Tuning a minibinder against a MarR family regulator

The target is a MarR family transcriptional regulator from Bacillota, or possibly one domain of it: MHSQQELARFREIIRLLGKNINFFDKFGASCCGISASQWQVIWEIGSAGEISLNEVAALLNLDSSTMSRAINNLAAQDVVQRQTDPVDRRYVKIHLTPKGMDFYRRMEEMIERYYGTVLYSIPADKRNQVTESLELLLKALQENKCC

The starting minibinder is: PPLTRSEQAVAYMDEFDELARRAEYDPDDEDERRFYARFVQAGIHAGFAAMAFLISGDEDNDELFDNLEEQRAEFVRLYPEQKRRRAAYRARQQ

Co-folded model of the target and the binder:
């Protein structure tokens, strides 16, 4: 139904998109000597708004001592705050302080500014076409998730 | 008393945010857009380095703190040129 050249080109474009889009892993692992999962601590807390210590540890697949040390230092710097359940002291929630939320939002804004440079590198009369094409691709990928 | 390394890292993030917030460019000018992208990427690297140091929980982590200082220095080094480009852009808007 379609040529091998068309399929090969499509696969290569997908591979290159994946290579270029993995922004946090590229900046975290290669630039700063820290794993992608460690970058996610602030982001998961910020995006969730409020999350339990157990949920963060599970999401990041980190041992409890490493996670506790990171949270303790961030709390000492007034970046995060613990909130213990008054009934069950084992149930601890973590959220960003106003200072931590400012850090999170500032980093999100800088990343958004970077992606703005990508969008503006596309000719103005083609930007809607590219966005619509990406939406179609995303839908197709979501409908064909790995079994 | 002098700032701890963690307190310095937090202060650096405030500096990065201020410098990045002041940045403006002509999005239709390819050369201006390319420099702005470079400046913002340097800011992102510096911000991630600061957070990496804070997440480590180790005041004595020389490797992470030296990297933070290096990334900060690169971002701050680019600021005078970004500021010059911002001033030129604003002058053309009048």
């Amino acid at each position: 139904m379609h040529s091998q050249q068309e399929l090969a080109r499509f696969r290569e474009i997908i591979r290159l998109l994946g290579k270029n889009i993995n922004f946090f892993d590229k900046f975290g692992a290669s630039c700063c000597g820290i794993s992608a999962s460690q970058w996610q601590v602030i982001w998961e807390i910020g995006s969730a708004g409020e999350i339990s210590l157990n949920e963060v540890a599970a999401l990041l697949n980190l041992d409890s001592s490493t996670m506790s040390r990171a949270i303790n230092n961030l709390a000492a710097q007034d970046v995060v705050q613990r909130q213990t359940d008054p009934v069950d002291r084992r149930y601890v929630k973590i959220h960003l302080t106003p200072k931590g939320m400012d850090f999170y939002r500032r980093m999100e804004e800088m990343i958004e500014r970077y992606y703005g440079t990508v969008l503006y590198s596309i000719p103005a009369d083609k930007r809607n076409q590219v966005t619509e094409s990406l939406e179609l691709l995303l839908k197709a990928l979501q409908e064909n998730k790995c079994c | 008393p002098p700032l701890t390394r963690s307190e310095q890292a937090v202060a650096y993030m405030d500096e990065f945010d201020e410098l990045a917030r002041r940045a403006e460019y002509d999005p239709d000018d390819e050369d201006e857009r390319r420099f702005y992208a470079r400046f913002v990427q340097a800011g992102i690297h510096a911000g991630f380095a600061a957070m990496a140091f804070l997440i480590s929980g180790d005041e004595d982590n020389d490797e992470l703190f030296d990297n933070l200082e290096e990334q900060r220095a690169e971002f701050v080094r680019l600021y005078p040129e970004q500021k010059r480009r911002r001033a030129a852009y604003r002058a053309r808007q009048q």

All structures and binding effects described here are predicted by computation, and none has been measured.

Q: Does the variant with leucine in place of the binder's Gly47 outperform the starting design at binding?

A: Yes, it is predicted to. Gly47, in the binder's second helix, only grazes target Met107. Leucine reaches target Arg106 and Met110, and the pose shifts. Its hydrophobic side chain probably fills space that glycine leaves empty, and may also steady the helix. This variant becomes the template, the best design so far, on which each round builds until another beats it.

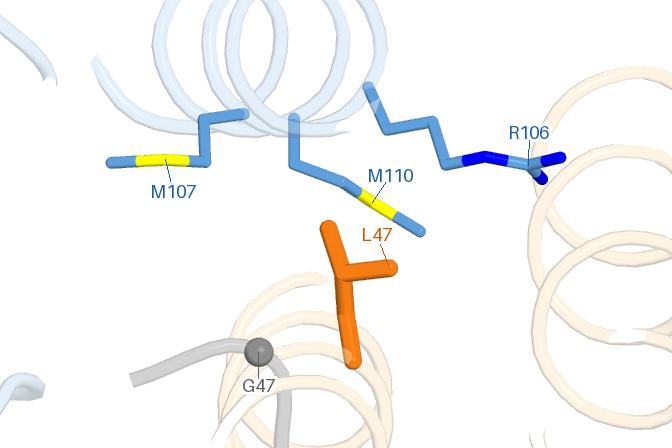
Leucine (orange) in place of Gly47 (gray), with target Arg106, Met107 and Met110 in blue. Only one of the repeated predictions is pictured each time, with dashes for its possible hydrogen bonds; the text goes by what most predictions agree on, which may be fewer bonds.

Q: Where does arginine in place of His45 stand relative to the template?

A: About level in predicted binding, so it is not kept. This second-helix position trades contact with target Phe27 for contact with target Cys31, apparently an even exchange.

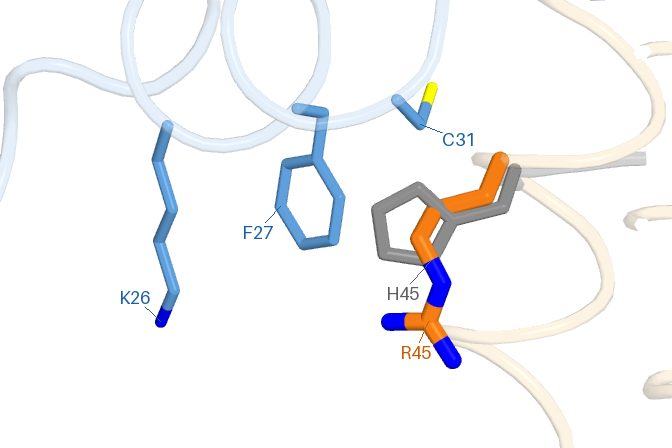
Arginine in place of His45, with target Lys26, Phe27 and Cys31.

Q: Consider methionine in place of Pro1. Does it raise, lower or preserve binding?

A: It preserves modelled binding. Neither residue makes lasting contact with the target from this end of the chain, and the template stays.

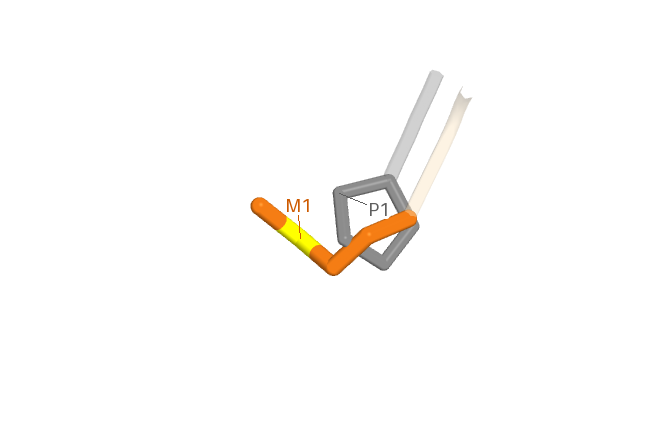
Methionine in place of Pro1, with no target residue close enough to draw.

Q: Does valine in place of Gly43 outperform the template?

A: No, they are predicted to perform alike. Gly43, in the second helix, brushes target Met110, while valine finds no consistent partner. Replacing a glycine seems to gain little unless the new side chain reaches the target.

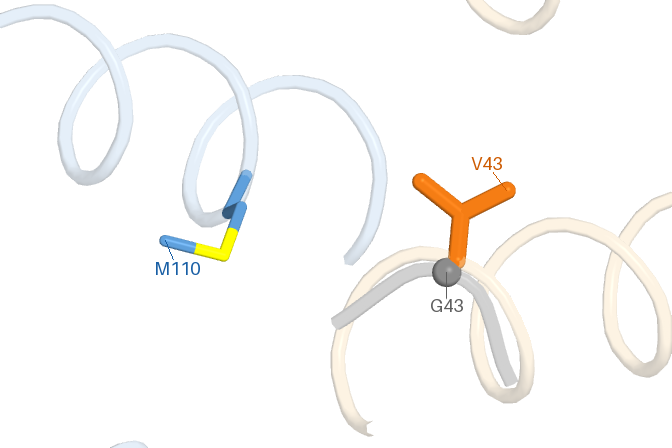
Valine in place of Gly43, with target Met110.

Q: Where does a variant stand with glutamine in place of Asp14, tryptophan in place of Arg33, leucine in place of Ile44 and asparagine in place of Ala52?

A: Behind the template in predicted binding. In the first helix, Gln14 gives up a salt bridge to target Arg106. In the second, Trp33 still meets target Ser121, Leu44 keeps isoleucine's hydrophobic partners, and Asn52 adds a hydrogen bond to target Trp39. The lost bridge is a plausible cause, though this round does not isolate it.

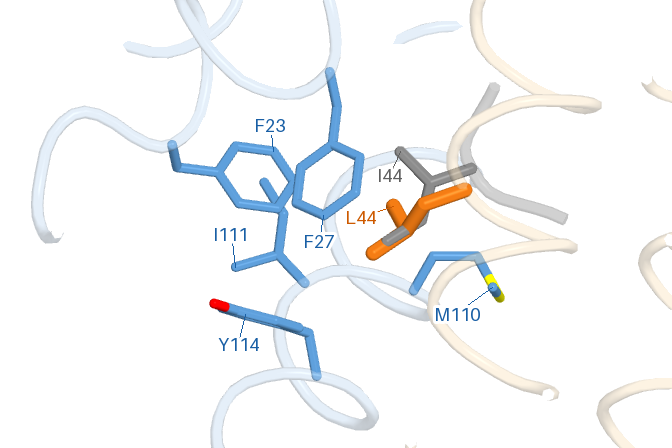
Leucine in place of Ile44, with target Phe23, Phe27, Met110, Ile111 and Tyr114.

Q: Consider glutamine in place of Asp14, tyrosine in place of Phe16, proline in place of Phe48 and aspartate in place of Met51. Do they raise, lower or preserve binding?

A: They lower predicted binding sharply, and the binder cannot be placed reliably. In the template, Phe48 nestles among target Phe23, Phe24, Phe27 and Trp39, while Met51 lies against target Trp39, Phe103 and Met107. A helix-breaking proline and a charged aspartate probably suit this oily patch poorly, but the two first-helix substitutions may share the blame.

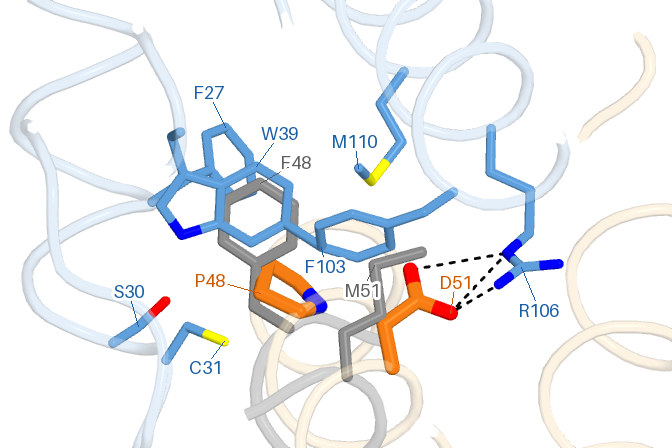
Proline in place of Phe48 and aspartate in place of Met51, with target residues including Phe27, Trp39 and Phe103.

Q: Does a variant with valine in place of Ala20, lysine in place of Glu24, phenylalanine in place of Val40 and leucine in place of Ala52 outperform the template?

A: No, their computed binding is similar. Val20 rests on target Met110, Phe40 retains valine's contacts with target Arg113, Tyr114 and Thr117, and Leu52 presses against target Ile34 and Trp39. Lys24 loses a salt bridge to target Arg113. The extra bulk seems tolerated, although gains and losses could be cancelling.

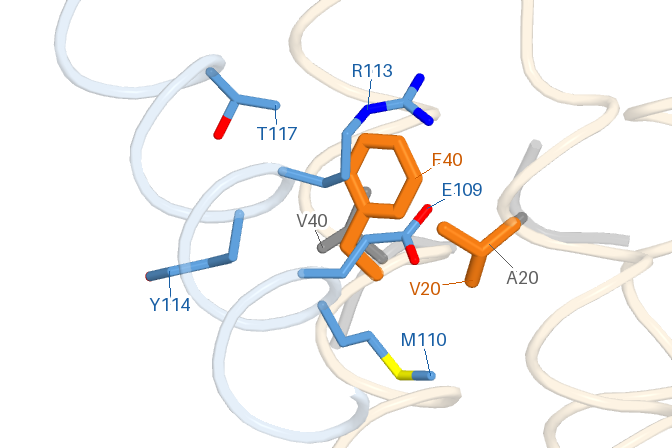
Phenylalanine in place of Val40 and valine in place of Ala20, with target Glu109, Met110, Arg113, Tyr114 and Thr117.

Q: Where does threonine in place of Glu24 stand against the template?

A: Level with it, by prediction. This loop position loses its salt bridge to target Arg113, while binder Pro27 and Arg33 pick up target Tyr120. The bridge appears dispensable.

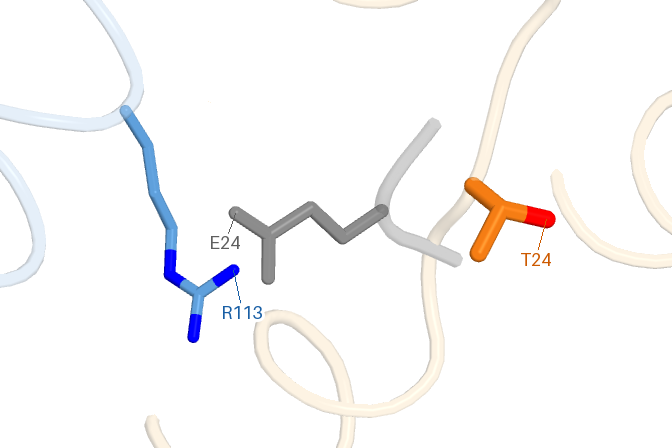
Threonine in place of Glu24, with target Arg113.

Q: Consider aspartate in place of Phe16, serine in place of Asp26, proline in place of Leu47 and methionine in place of Leu54. Does binding rise, fall or hold?

A: It is predicted to fall steeply, with no dependable pose from which to read new contacts. In the template, Phe16 skims target Met110, Asp26 meets target Tyr120 and Leu54 leans on target Phe103. Proline removes the useful Leu47 and may kink the second helix, making it a suspect, but the four effects cannot be separated.

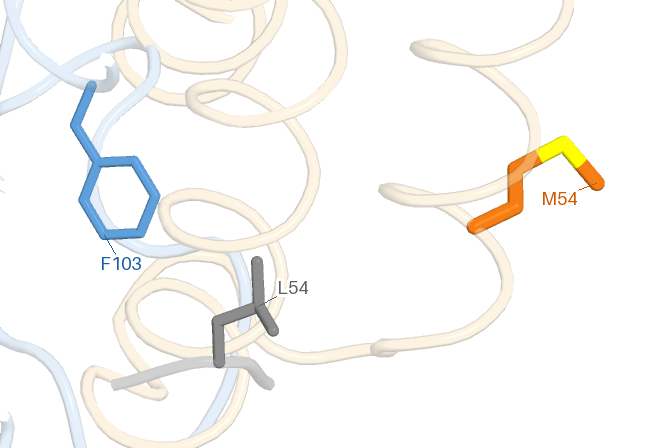
Methionine in place of Leu54, laid onto the template's pose, with target Phe103.

Q: Does glutamate in place of Asp17 outperform the template?

A: No, the two are expected to bind alike. The longer acid in the first helix keeps the salt bridge to target Arg106 and adds one to target Arg105. It remains near the negative target Glu109, which may limit any benefit.

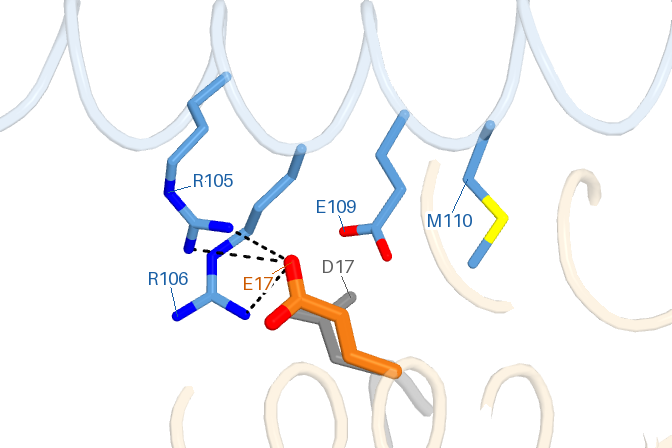
Glutamate in place of Asp17, with target Arg105, Arg106, Glu109 and Met110.

Q: Where does phenylalanine in place of Met51 stand relative to the template?

A: About even in modelled binding. The ring keeps target Phe103 but exchanges target Trp39 and Met107 for Ile34, Ile42 and Val79. One set of hydrophobic partners seems as good as the other.

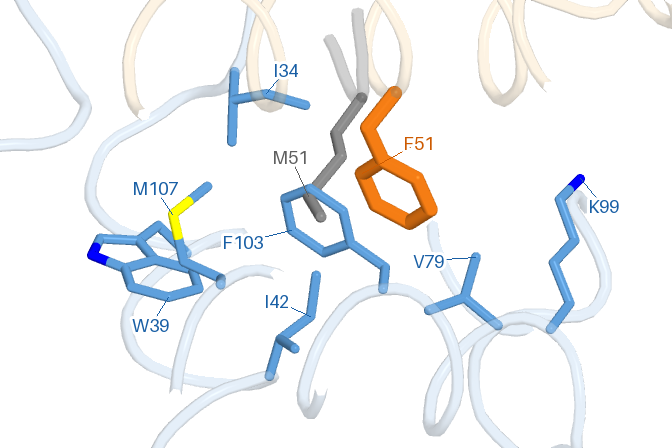
Phenylalanine in place of Met51, with target residues including Ile34, Trp39, Ile42, Val79 and Phe103.

Q: Consider glycine in place of Ala52. Does it raise, lower or preserve binding?

A: It preserves predicted binding. Both residues sit only lightly against target Ile34 and Trp39, so alanine's methyl group probably contributes little.

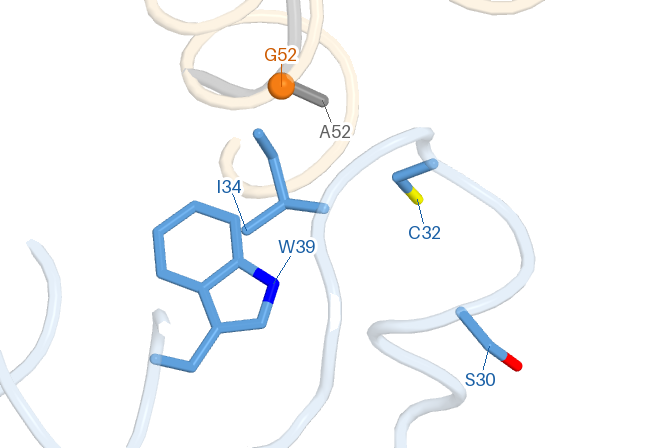
Glycine in place of Ala52, with target Ser30, Cys32, Ile34 and Trp39.

Q: Does tryptophan in place of Asp14 outperform the template?

A: No, it is predicted to underperform. The salt bridge to target Arg106 gives way to a glancing contact. Because this substitution comes alone, it suggests that the negative charge matters, which also fits both setbacks involving Gln14.

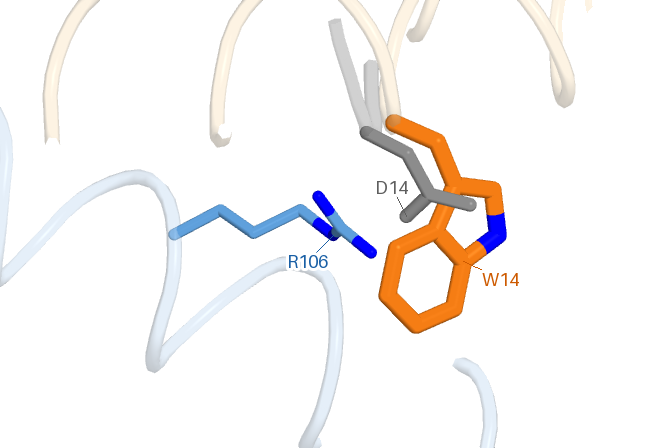
Tryptophan in place of Asp14, with target Arg106.

Q: Where does a variant stand with aspartate in place of Glu24, tryptophan in place of Leu47, tyrosine in place of Met51 and isoleucine in place of Gly57?

A: Far behind the template in computed binding. Trp47 contacts target Arg106, Met107 and Met110, and Tyr51 swaps target Trp39 for Ile34. In the loops, Asp24 lacks the bridge to target Arg113, while Ile57 meets target Gln77. Two large rings may crowd the interface, but the contacts do not clearly explain so large a drop.

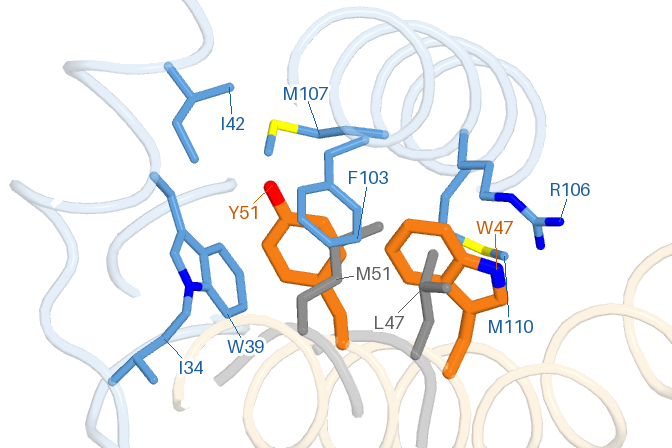
Tyrosine in place of Met51 and tryptophan in place of Leu47, with target residues including Ile34, Phe103, Arg106 and Met110.

Q: Consider leucine in place of Gln41. Does binding rise, fall or hold?

A: It is predicted to hold. This second-helix position keeps target Phe27 and lets go of target Tyr114. The template still differs from the start only by Leu47.

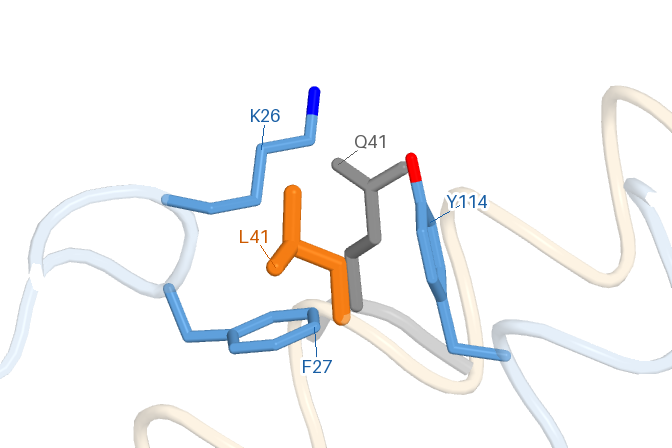
Leucine in place of Gln41, with target Lys26, Phe27 and Tyr114.

Q: Does a variant with alanine in place of Phe16, arginine in place of His45, arginine in place of Glu70 and glutamate in place of Pro80 outperform the template?

A: Yes, predicted binding improves, and all four substitutions enter the template. Ala16 skims target Met110 as phenylalanine does. Arg45 again moves from target Phe27 to Cys31, a change that is neutral alone. Positions 70 and 80, in the third helix, have no stable target contact before or after. Removing a proline might steady that helix, but the contacts leave the gain unexplained, and no single substitution can claim it.

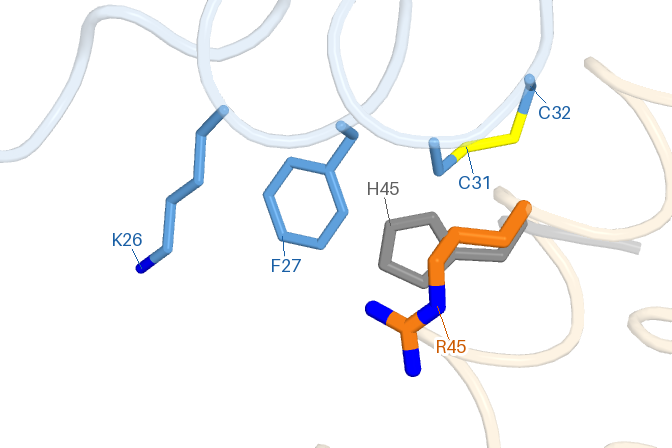
Arginine in place of His45, with target Lys26, Phe27, Cys31 and Cys32.

Q: Where does a variant with glutamate in place of Asp17, arginine in place of Val40, valine in place of Leu47 and aspartate in place of Leu54 stand against this template?

A: Far behind in predicted binding. The pose shifts, and Glu17 pairs with target Arg113 instead of Arg106. Arg40 gains a hydrogen bond to target Thr117 but loses target Met110 and Tyr114. Val47 retains only target Met110, and Asp54 sets a charge against target Phe103. Since Glu17 alone is neutral on the earlier template, poorer hydrophobic packing by the other three is a likely explanation.

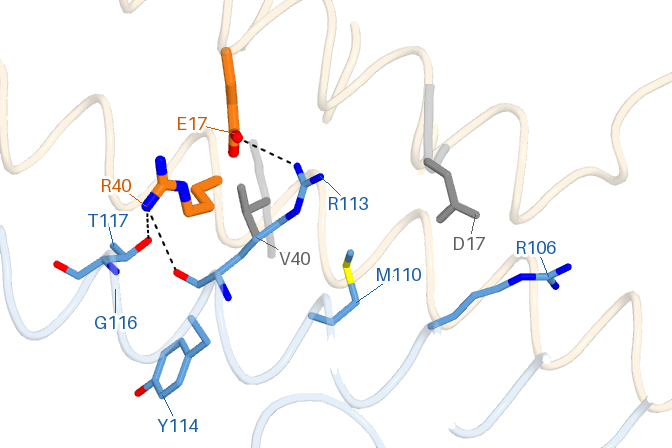
Arginine in place of Val40 and glutamate in place of Asp17, with target residues including Arg106, Met110, Arg113 and Thr117.

The best design overall carries Ala16, Arg45, Leu47, Arg70 and Glu80. It is predicted to bind far better than the start, with a confidently modelled interface.

Its sequence is: PPLTRSEQAVAYMDEADELARRAEYDPDDEDERRFYARFVQAGIRALFAAMAFLISGDEDNDELFDNLERQRAEFVRLYEEQKRRRAAYRARQQ

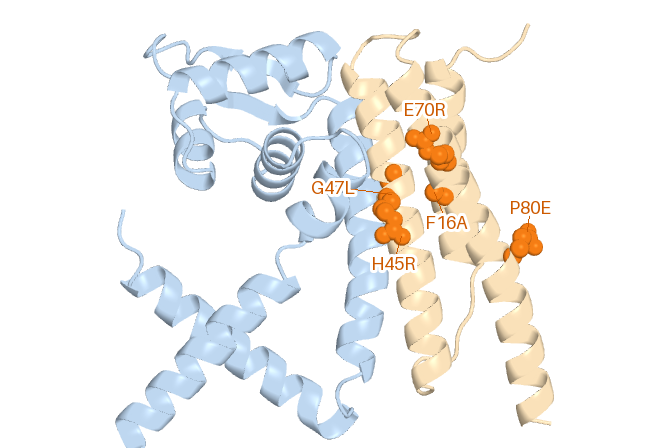
The final complex, with the target pale blue, the binder pale orange and side chains that differ from the start as orange spheres.

Against this target, the predictions favor a hydrophobic face on the binder's second helix. Val40, Ile44, Leu47, Phe48, Met51 and Leu54 cover a surface that includes target Phe27, Trp39, Phe103, Met107 and Met110. Leucine at binder position 47 is the only gain traced to a single substitution, while position 51 accepts methionine or phenylalanine. On the first helix, the predictions favor acids facing target Arg106: aspartate at 14, and aspartate or glutamate at 17. Binder positions 24, 41, 43, 45 and 52 each tolerate the single substitution tried.

The predictions argue against giving up Asp14. With less certainty, because these substitutions come in groups, they also disfavor proline in the second helix, charges at binder positions 40, 51 and 54, and valine or tryptophan in place of Leu47.